Engineer: The target is the energy transducer TonB from Shewanella: MKLALILCAFAFAISGCQSTSPQTNAAATQYVDLTQASSQEMASYWVLKHREEPRYPVEMAKNFEAGCVKLLLAINADGKVDYVKLLQSYPQDVFDFASAEAVGKWRWTAASSNPQHQPVLTIVDLSFKTSGSRNLKQWQQHCGTAS

The starting minibinder has 78 residues: MKKISEKIFFIIPELAKKLRKKFKDVIPLVRQLSENEIQVQFYSKDKKVMLAGIFKSNEELKKAFKKLEKGESVILSQ

Predicted starting complex, target first:
């Protein structure tokens, strides 16, 4: 016959009030800024899955006009583009819509080194040239000197 | 980043999300015009500009978006 009364009182009673609901603002996305990153570092987060080429504006193609657009892209956790920010274009207001329309339809796959699907900001440079473009020196001055 | 641009980033995705309920491939295009002025354009797959203007605050952008929600195309020129 054993008489052993052992009262083990484990007080897990740090009942700190859970006063915080998840404050979900689904539109408030935090982006990793990769705008100064190498292409290798960018590829460690997201790899381009589907690319649509921008349409060369018909009048610019007819006139042998070349140009470029530098865009900041916000890539979300689904590998889609949340928005496009114009950083630079030459000529101004010529290739901007064609570039944004194409890039906005691009789709990205999270790299194996980005298992959390972290959203990012990145740079995309688009060039619009034909073999007969007339303004290649001006193009080089405006488009080829991004440092 | 310019000071005003951080707050505009939070609103622009929210507004685009609302538009995507009715329209496919809505893409916001943003341009920094000055330290305090941001040009914003929303367009869809059909290359229609649904809202365009130059904004100095989130409140100005929200007011323009309310007009768009009432079925008006909102083109604000400078």
């Amino acid at each position: 016959m054993k008489l052993a009364l052992i009262l083990c009182a484990f007080a897990f009673a740090i009942s700190g009030c859970q006063s915080t609901s998840p404050q979900t603002n689904a539109a408030a996305t935090q982006y990793v800024d990769l705008t100064q990153a190498s292409s290798q570092e960018m590829a460690s987060y997201w790899v381009l899955k589907h690319r649509e080429e921008p349409r060369y504006p018909v009048e610019m193609a007819k006139n042998f006009e070349a140009g470029c657009v530098k865009l900041l892209l916000a890539i979300n956790a689904d590998g889609k583009v949340d928005y496009v920010k114009l950083l630079q274009s030459y000529p101004q207001d010529v290739f901007d819509f064609a570039s944004a329309e194409a890039v906005g339809k691009w789709r990205w796959t999270a790299a194996s080194s980005n298992p959390q699907h972290q959203p990012v900001l990145t740079i995309v440079d688009l060039s619009f040239k034909t073999s007969g473009s007339r303004n290649l020196k001006q193009w080089q001055q405006h488009c080829g000197t991004a440092s | 980043m310019k000071k005003i641009s951080e707050k505009i980033f939070f609103i622009i995705p929210e507004l685009a999300k609302k538009l995507r309920k009715k329209f496919k491939d809505v893409i916001p295009l943003v341009r920094q015009l000055s330290e305090n002025e941001i040009q914003v354009q929303f367009y869809s797959k059909d290359k229609k500009v649904m809202l365009a203007g130059i904004f100095k605050s989130n409140e100005e952008l929200k007011k323009a978006f309310k007009k768009l929600e009432k079925g008006e195309s909102v083109i604000l020129s400078q």

Where do they meet?

Analyst: The binder's first strand pairs with the target's strand at Val84 and Leu86, while side chains reach the helix around target Phe97 and Ala100. All structures and outcomes here are computed predictions, plausible but unverified by measurement.

Engineer: Binder Gln32, on that first strand, grazes target Lys85. Would Q32E strengthen binding?

Analyst: Yes, predicted binding gets stronger, and this variant becomes the current lead. Glu32 rests against Lys85 and forms a salt bridge, probably benefiting from a charge that glutamine lacks.

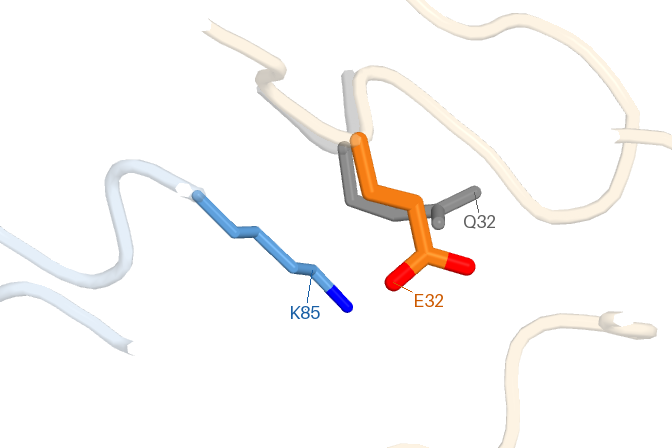
Q32E beside target Lys85, with the old side chain gray, the new one orange and target residues blue. Here and below, any dashes link polar atoms that lie close in one sampled model; the description keeps to bonds found in a majority of the models.

Engineer: Arg20, in the binder's first helix, hydrogen-bonds to the backbone of target Val81 and Asp82 and forms a salt bridge with Asp82. Should I expect R20Y to change binding?

Analyst: Yes, predicted binding is far worse, with no reliable placement of the binder. Tyrosine probably cannot replace arginine's charge and multiple hydrogen-bond donors.

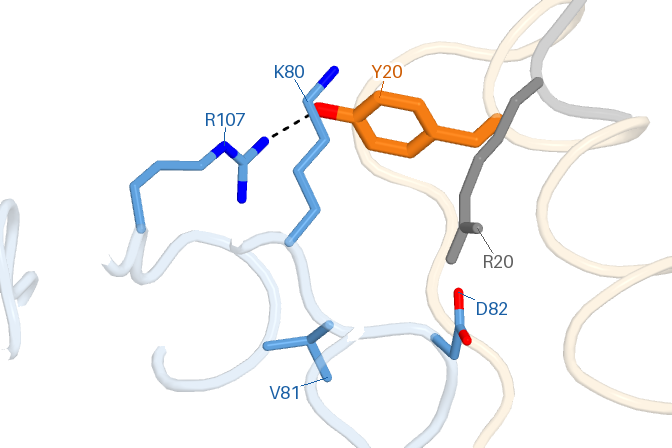
R20Y with target Lys80, Val81, Asp82 and Arg107.

Engineer: Ile27, on the binder's first strand, lies against target Gly104. Does I27Y strengthen or weaken the complex?

Analyst: It greatly weakens the modelled complex, leaving the binding position uncertain. Glycine lets a neighbor come close to the target helix, and tyrosine may be too large there.

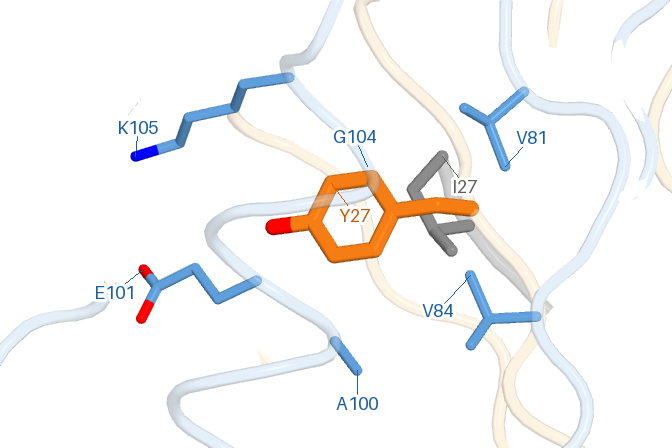
I27Y with target Val84, Ala100, Gly104 and their neighbors.

Engineer: Phe10, in the binder's first helix, just brushes target Ala27. Is F10A likely to make the binder stickier?

Analyst: Yes, it is predicted to be stickier and becomes the current lead. Ala10 makes no lasting target contact, but binder Val30 now meets target Tyr83. Removing the ring may let the interface settle differently.

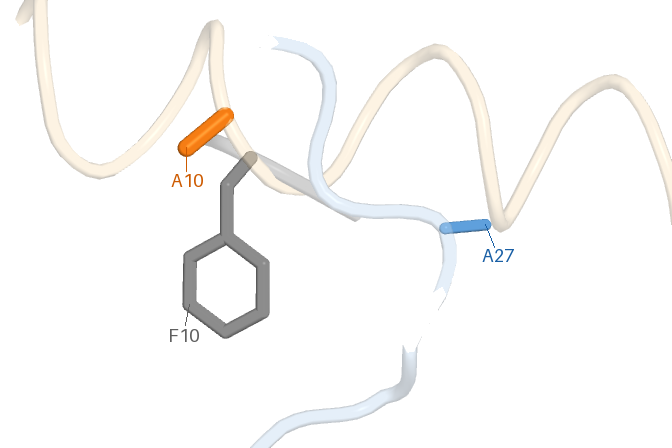
F10A near target Ala27.

Engineer: Val49, on the binder's third strand, has no steady target contact. Does V49H tighten or loosen the modelled complex?

Analyst: It loosens the complex. His49 also stays clear of the target, and binder Pro13 gains contact with target Tyr83, so the contacts don't explain the loss.

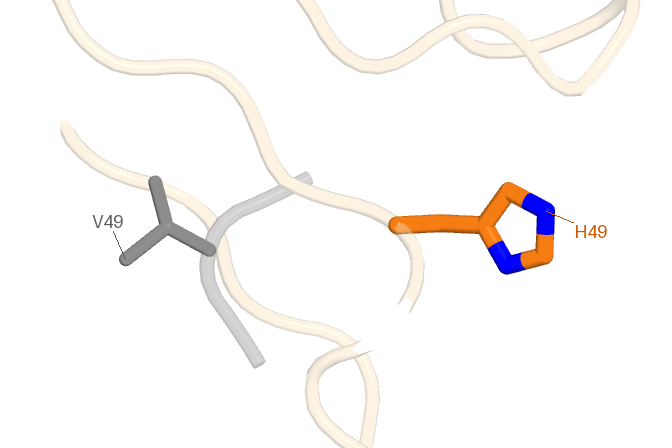
V49H, with the old binder laid onto the new pose and no target residue close enough to draw.

Engineer: Arg31, on the binder's first strand, touches target Leu86 and forms salt bridges with Asp93 and Asp96. With R31A, would binding get stronger?

Analyst: No, it is predicted to weaken sharply. Ala31 hardly reaches Leu86 and the bridges vanish, though binder Ile27 picks up target Lys105. Losing a polar side chain beside acidic residues may matter, but one substitution cannot show that charge is required.

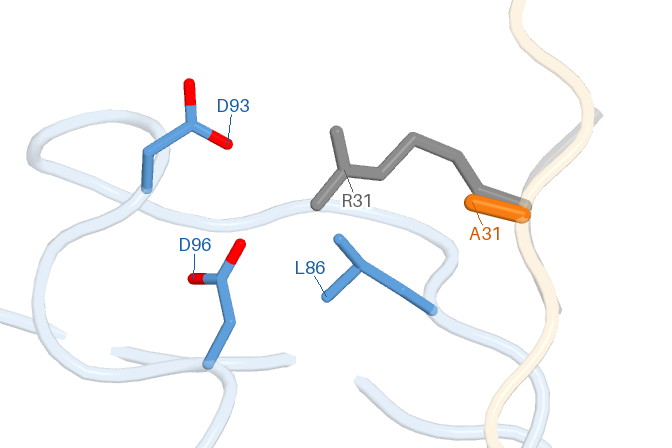
R31A with target Leu86, Asp93 and Asp96.

Engineer: Tyr43, on the binder's second strand, leans on target Phe97. Does Y43F leave binding intact or change it?

Analyst: It changes predicted binding for the better and joins the current lead. Phe43 keeps the contact, and this hydrophobic neighbor may suit a ring without a hydroxyl.

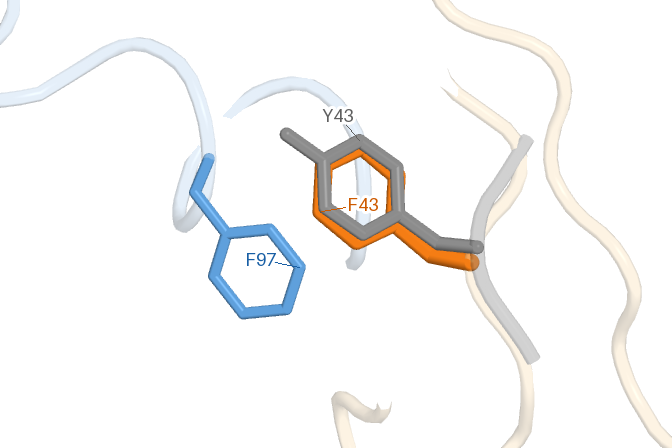
Y43F beside target Phe97.

Engineer: Pro13, in the binder's first helix, sits against target Asp82. Does P13G strengthen or weaken the complex?

Analyst: It weakens it greatly in the prediction. Gly13 loses the contact, binder Val30 leaves target Tyr83, and binder Lys47 leaves target Phe97, although binder Arg20 gains a hydrogen bond to the Asp82 backbone. Proline's compact, rigid ring may help position the helix.

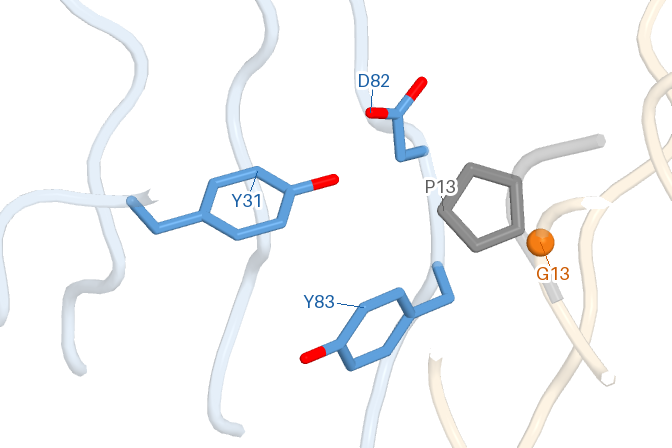
P13G with target Tyr31, Asp82 and Tyr83.

Engineer: Leu29, on the binder's first strand, nestles against target Val84 and Ala100. Would L29Y make the binder stickier?

Analyst: No, likely less sticky in the model. Tyr29 keeps Ala100 but trades Val84 for Leu86, while binder Ile27 gains target Lys105. Leucine probably fits this nonpolar space better.

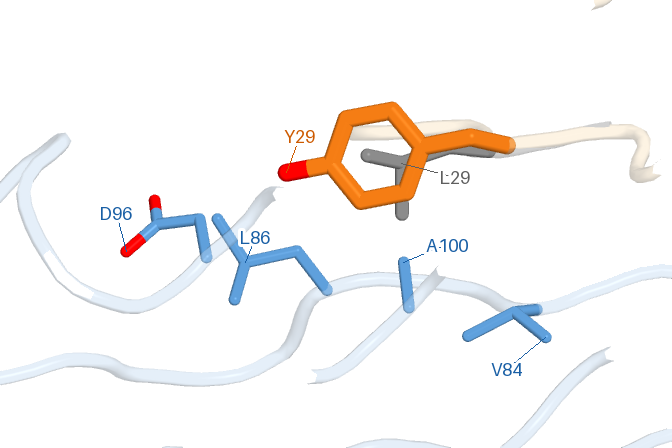
L29Y with target Val84, Leu86, Asp96 and Ala100.

Engineer: Phe9, in the binder's first helix, contacts target Lys85. Does F9L tighten or loosen the complex?

Analyst: It tightens the computed complex, giving a new current lead. Leu9 meets target Tyr83 instead, binder Val30 gives up Tyr83, and binder Phe43 gains target Ala100. The smaller side chain may allow a better overall fit.

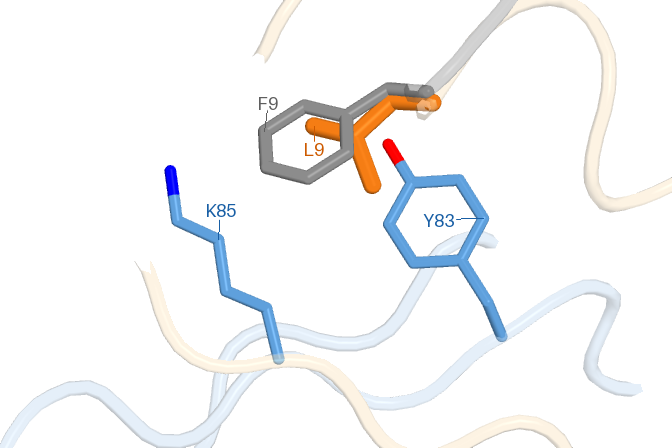
F9L with target Tyr83 and Lys85.

Engineer: Binder Leu29 still touches target Val84 and Ala100. If it carried L29K, would the binder hold more strongly?

Analyst: No, predicted binding weakens instead. Lys29 keeps Ala100 and reaches target Asp96, without a salt bridge. Like tyrosine, it loses Val84, suggesting that this hydrophobic contact matters.

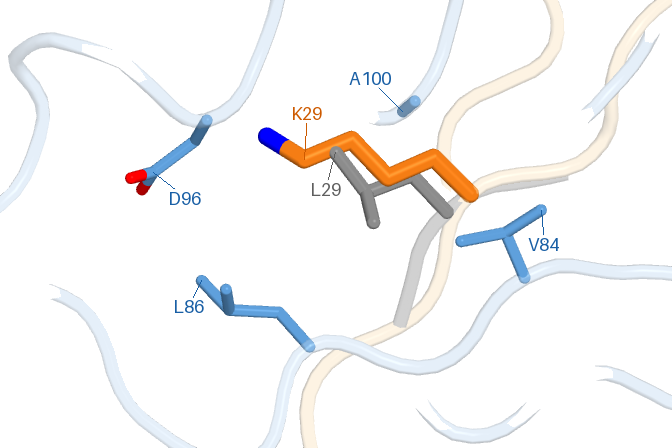
L29K with target Val84, Leu86, Asp96 and Ala100.

Engineer: Binder Phe43 now touches target Phe97, Ala100 and Glu101. Should I expect F43L to change binding?

Analyst: Predicted binding stays essentially intact, and the current lead keeps phenylalanine. Leu43 retains only Phe97, so a nonpolar contact there may be enough.

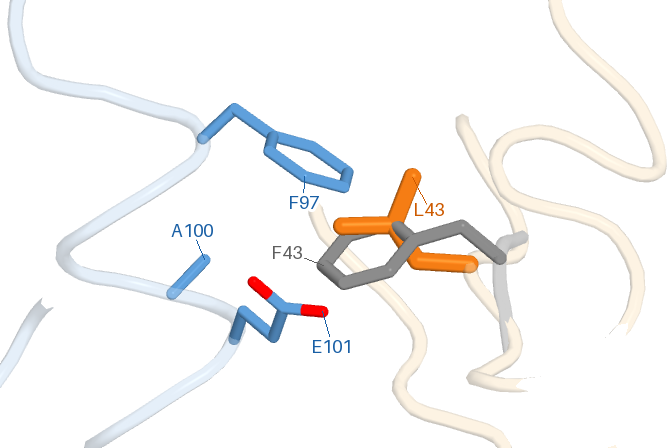
F43L with target Phe97, Ala100 and Glu101.

Engineer: Binder Arg31 currently touches target Leu86 and pairs with Asp93. Does R31S strengthen or weaken the complex?

Analyst: Neither, according to the prediction, and arginine stays. Ser31 only skims Leu86 and has no salt bridge, so the bridge looks dispensable in this design. Serine's polarity may help, but alanine was tried on an earlier lead, and the contacts don't explain their difference.

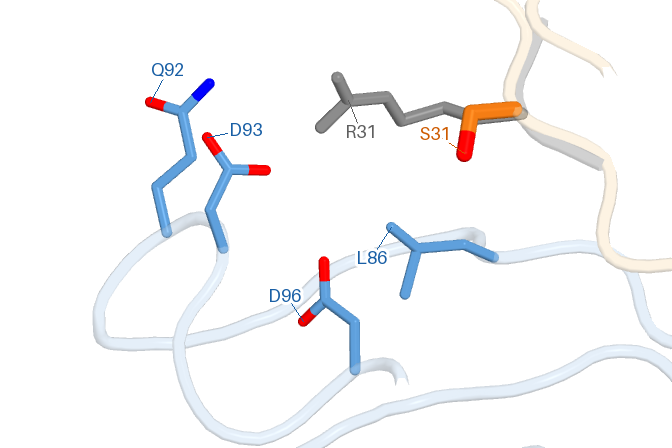
R31S with target Leu86, Gln92, Asp93 and Asp96.

Engineer: Binder Pro13 still rests on target Asp82. Is P13R likely to make the binder stickier?

Analyst: No, it is predicted to be much less sticky. Arg13 reaches target Tyr31, Asp82 and Tyr83, but binder Pro28 loses Asp82. As with glycine, proline's shape seems to be missed, and extra contacts do not compensate.

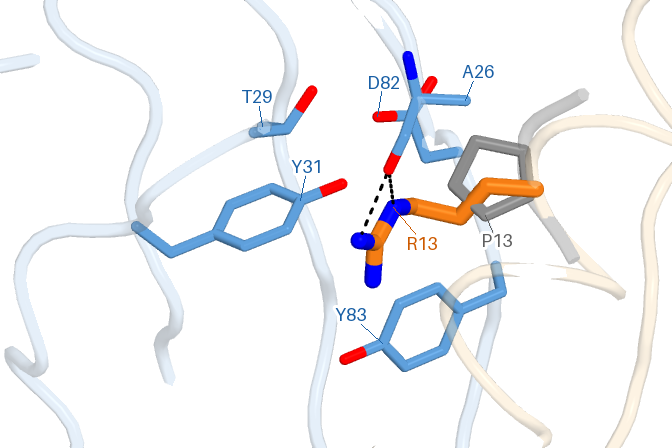
P13R with target Tyr31, Asp82, Tyr83 and nearby residues.

Engineer: Leu68, in the binder's second helix, makes no lasting target contact. Does L68V tighten or loosen the complex?

Analyst: It tightens the modelled complex and enters the current lead. Val68 has no steady target contact either, but binder Lys47 gains target Glu101. The effect may be indirect, through the binder's own packing.

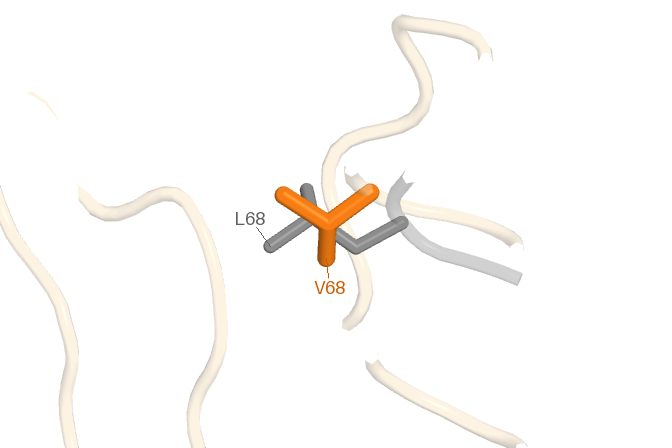
L68V, with no target residue close enough to draw.

Engineer: Binder Arg31 keeps its contact with target Leu86 and its bridge to Asp93. Would R31W strengthen binding?

Analyst: No, it would weaken, the model predicts. Trp31 touches Leu86 without the bridge, and binder Lys47 loses target Glu101. Taken with alanine and serine, this suggests a preference for polar side chains here.

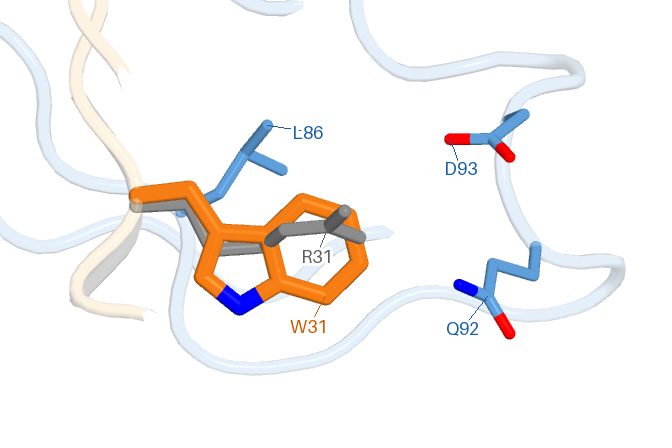
R31W with target Leu86, Gln92 and Asp93.

Engineer: Lys47, on the binder's third strand, touches target Phe97 and Glu101 and forms a salt bridge with the latter. Does K47I leave binding intact or change it?

Analyst: It leaves predicted binding about the same, so lysine stays. Ile47 has no lasting target contact, which suggests that lysine's contacts add little.

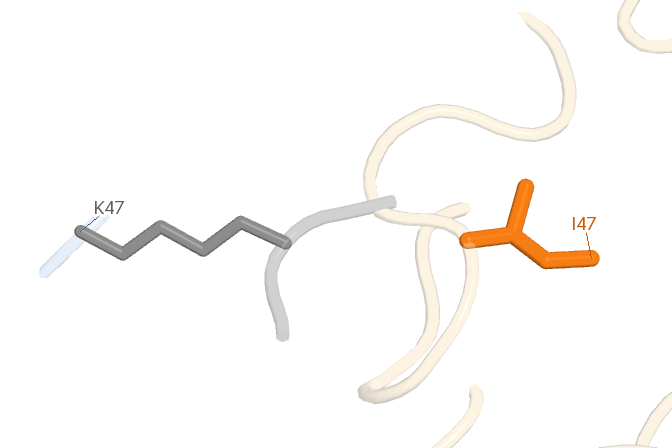
K47I, with the old binder laid onto the new pose and no target residue close enough to draw.

Engineer: Which design comes out best?

Analyst: The one carrying Q32E, F10A, Y43F, F9L and L68V. It is predicted to bind far better than the start, with a confidently modelled interface: MKKISEKILAIIPELAKKLRKKFKDVIPLVRELSENEIQVQFFSKDKKVMLAGIFKSNEELKKAFKKVEKGESVILSQ

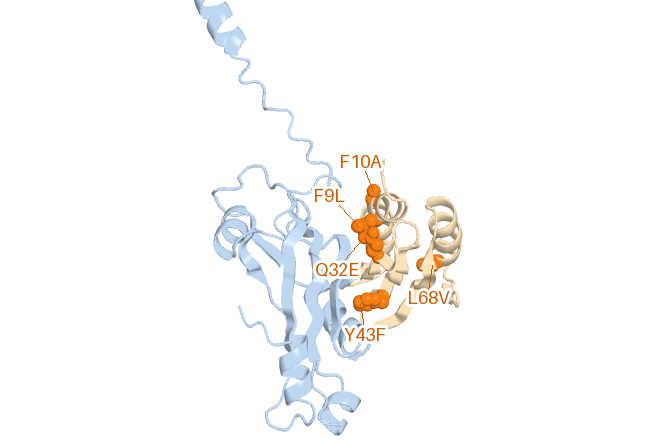
The final complex, with the target pale blue, the binder pale orange and side chains that differ from the start as orange spheres.

Engineer: So what does this target want from a binder?

Analyst: The predictions favor a strand whose Pro28 and Val30 make backbone hydrogen bonds to target Val84 and Leu86. Along it, they favor binder Ile27 against target Gly104, Leu29 against Val84 and Ala100, and Glu32 opposite Lys85. Binder position 31 does best with arginine or serine, and position 43 with phenylalanine or leucine against target Phe97.

In the binder's first helix, they favor Pro13 against target Asp82, Arg20 at the Val81 backbone, and the smaller Leu9 and Ala10 over phenylalanines. Away from the interface, valine is preferred at binder positions 49 and 68.

They argue against tyrosine at binder positions 20, 27 or 29, lysine at 29, glycine or arginine at 13, alanine or tryptophan at 31, and histidine at 49.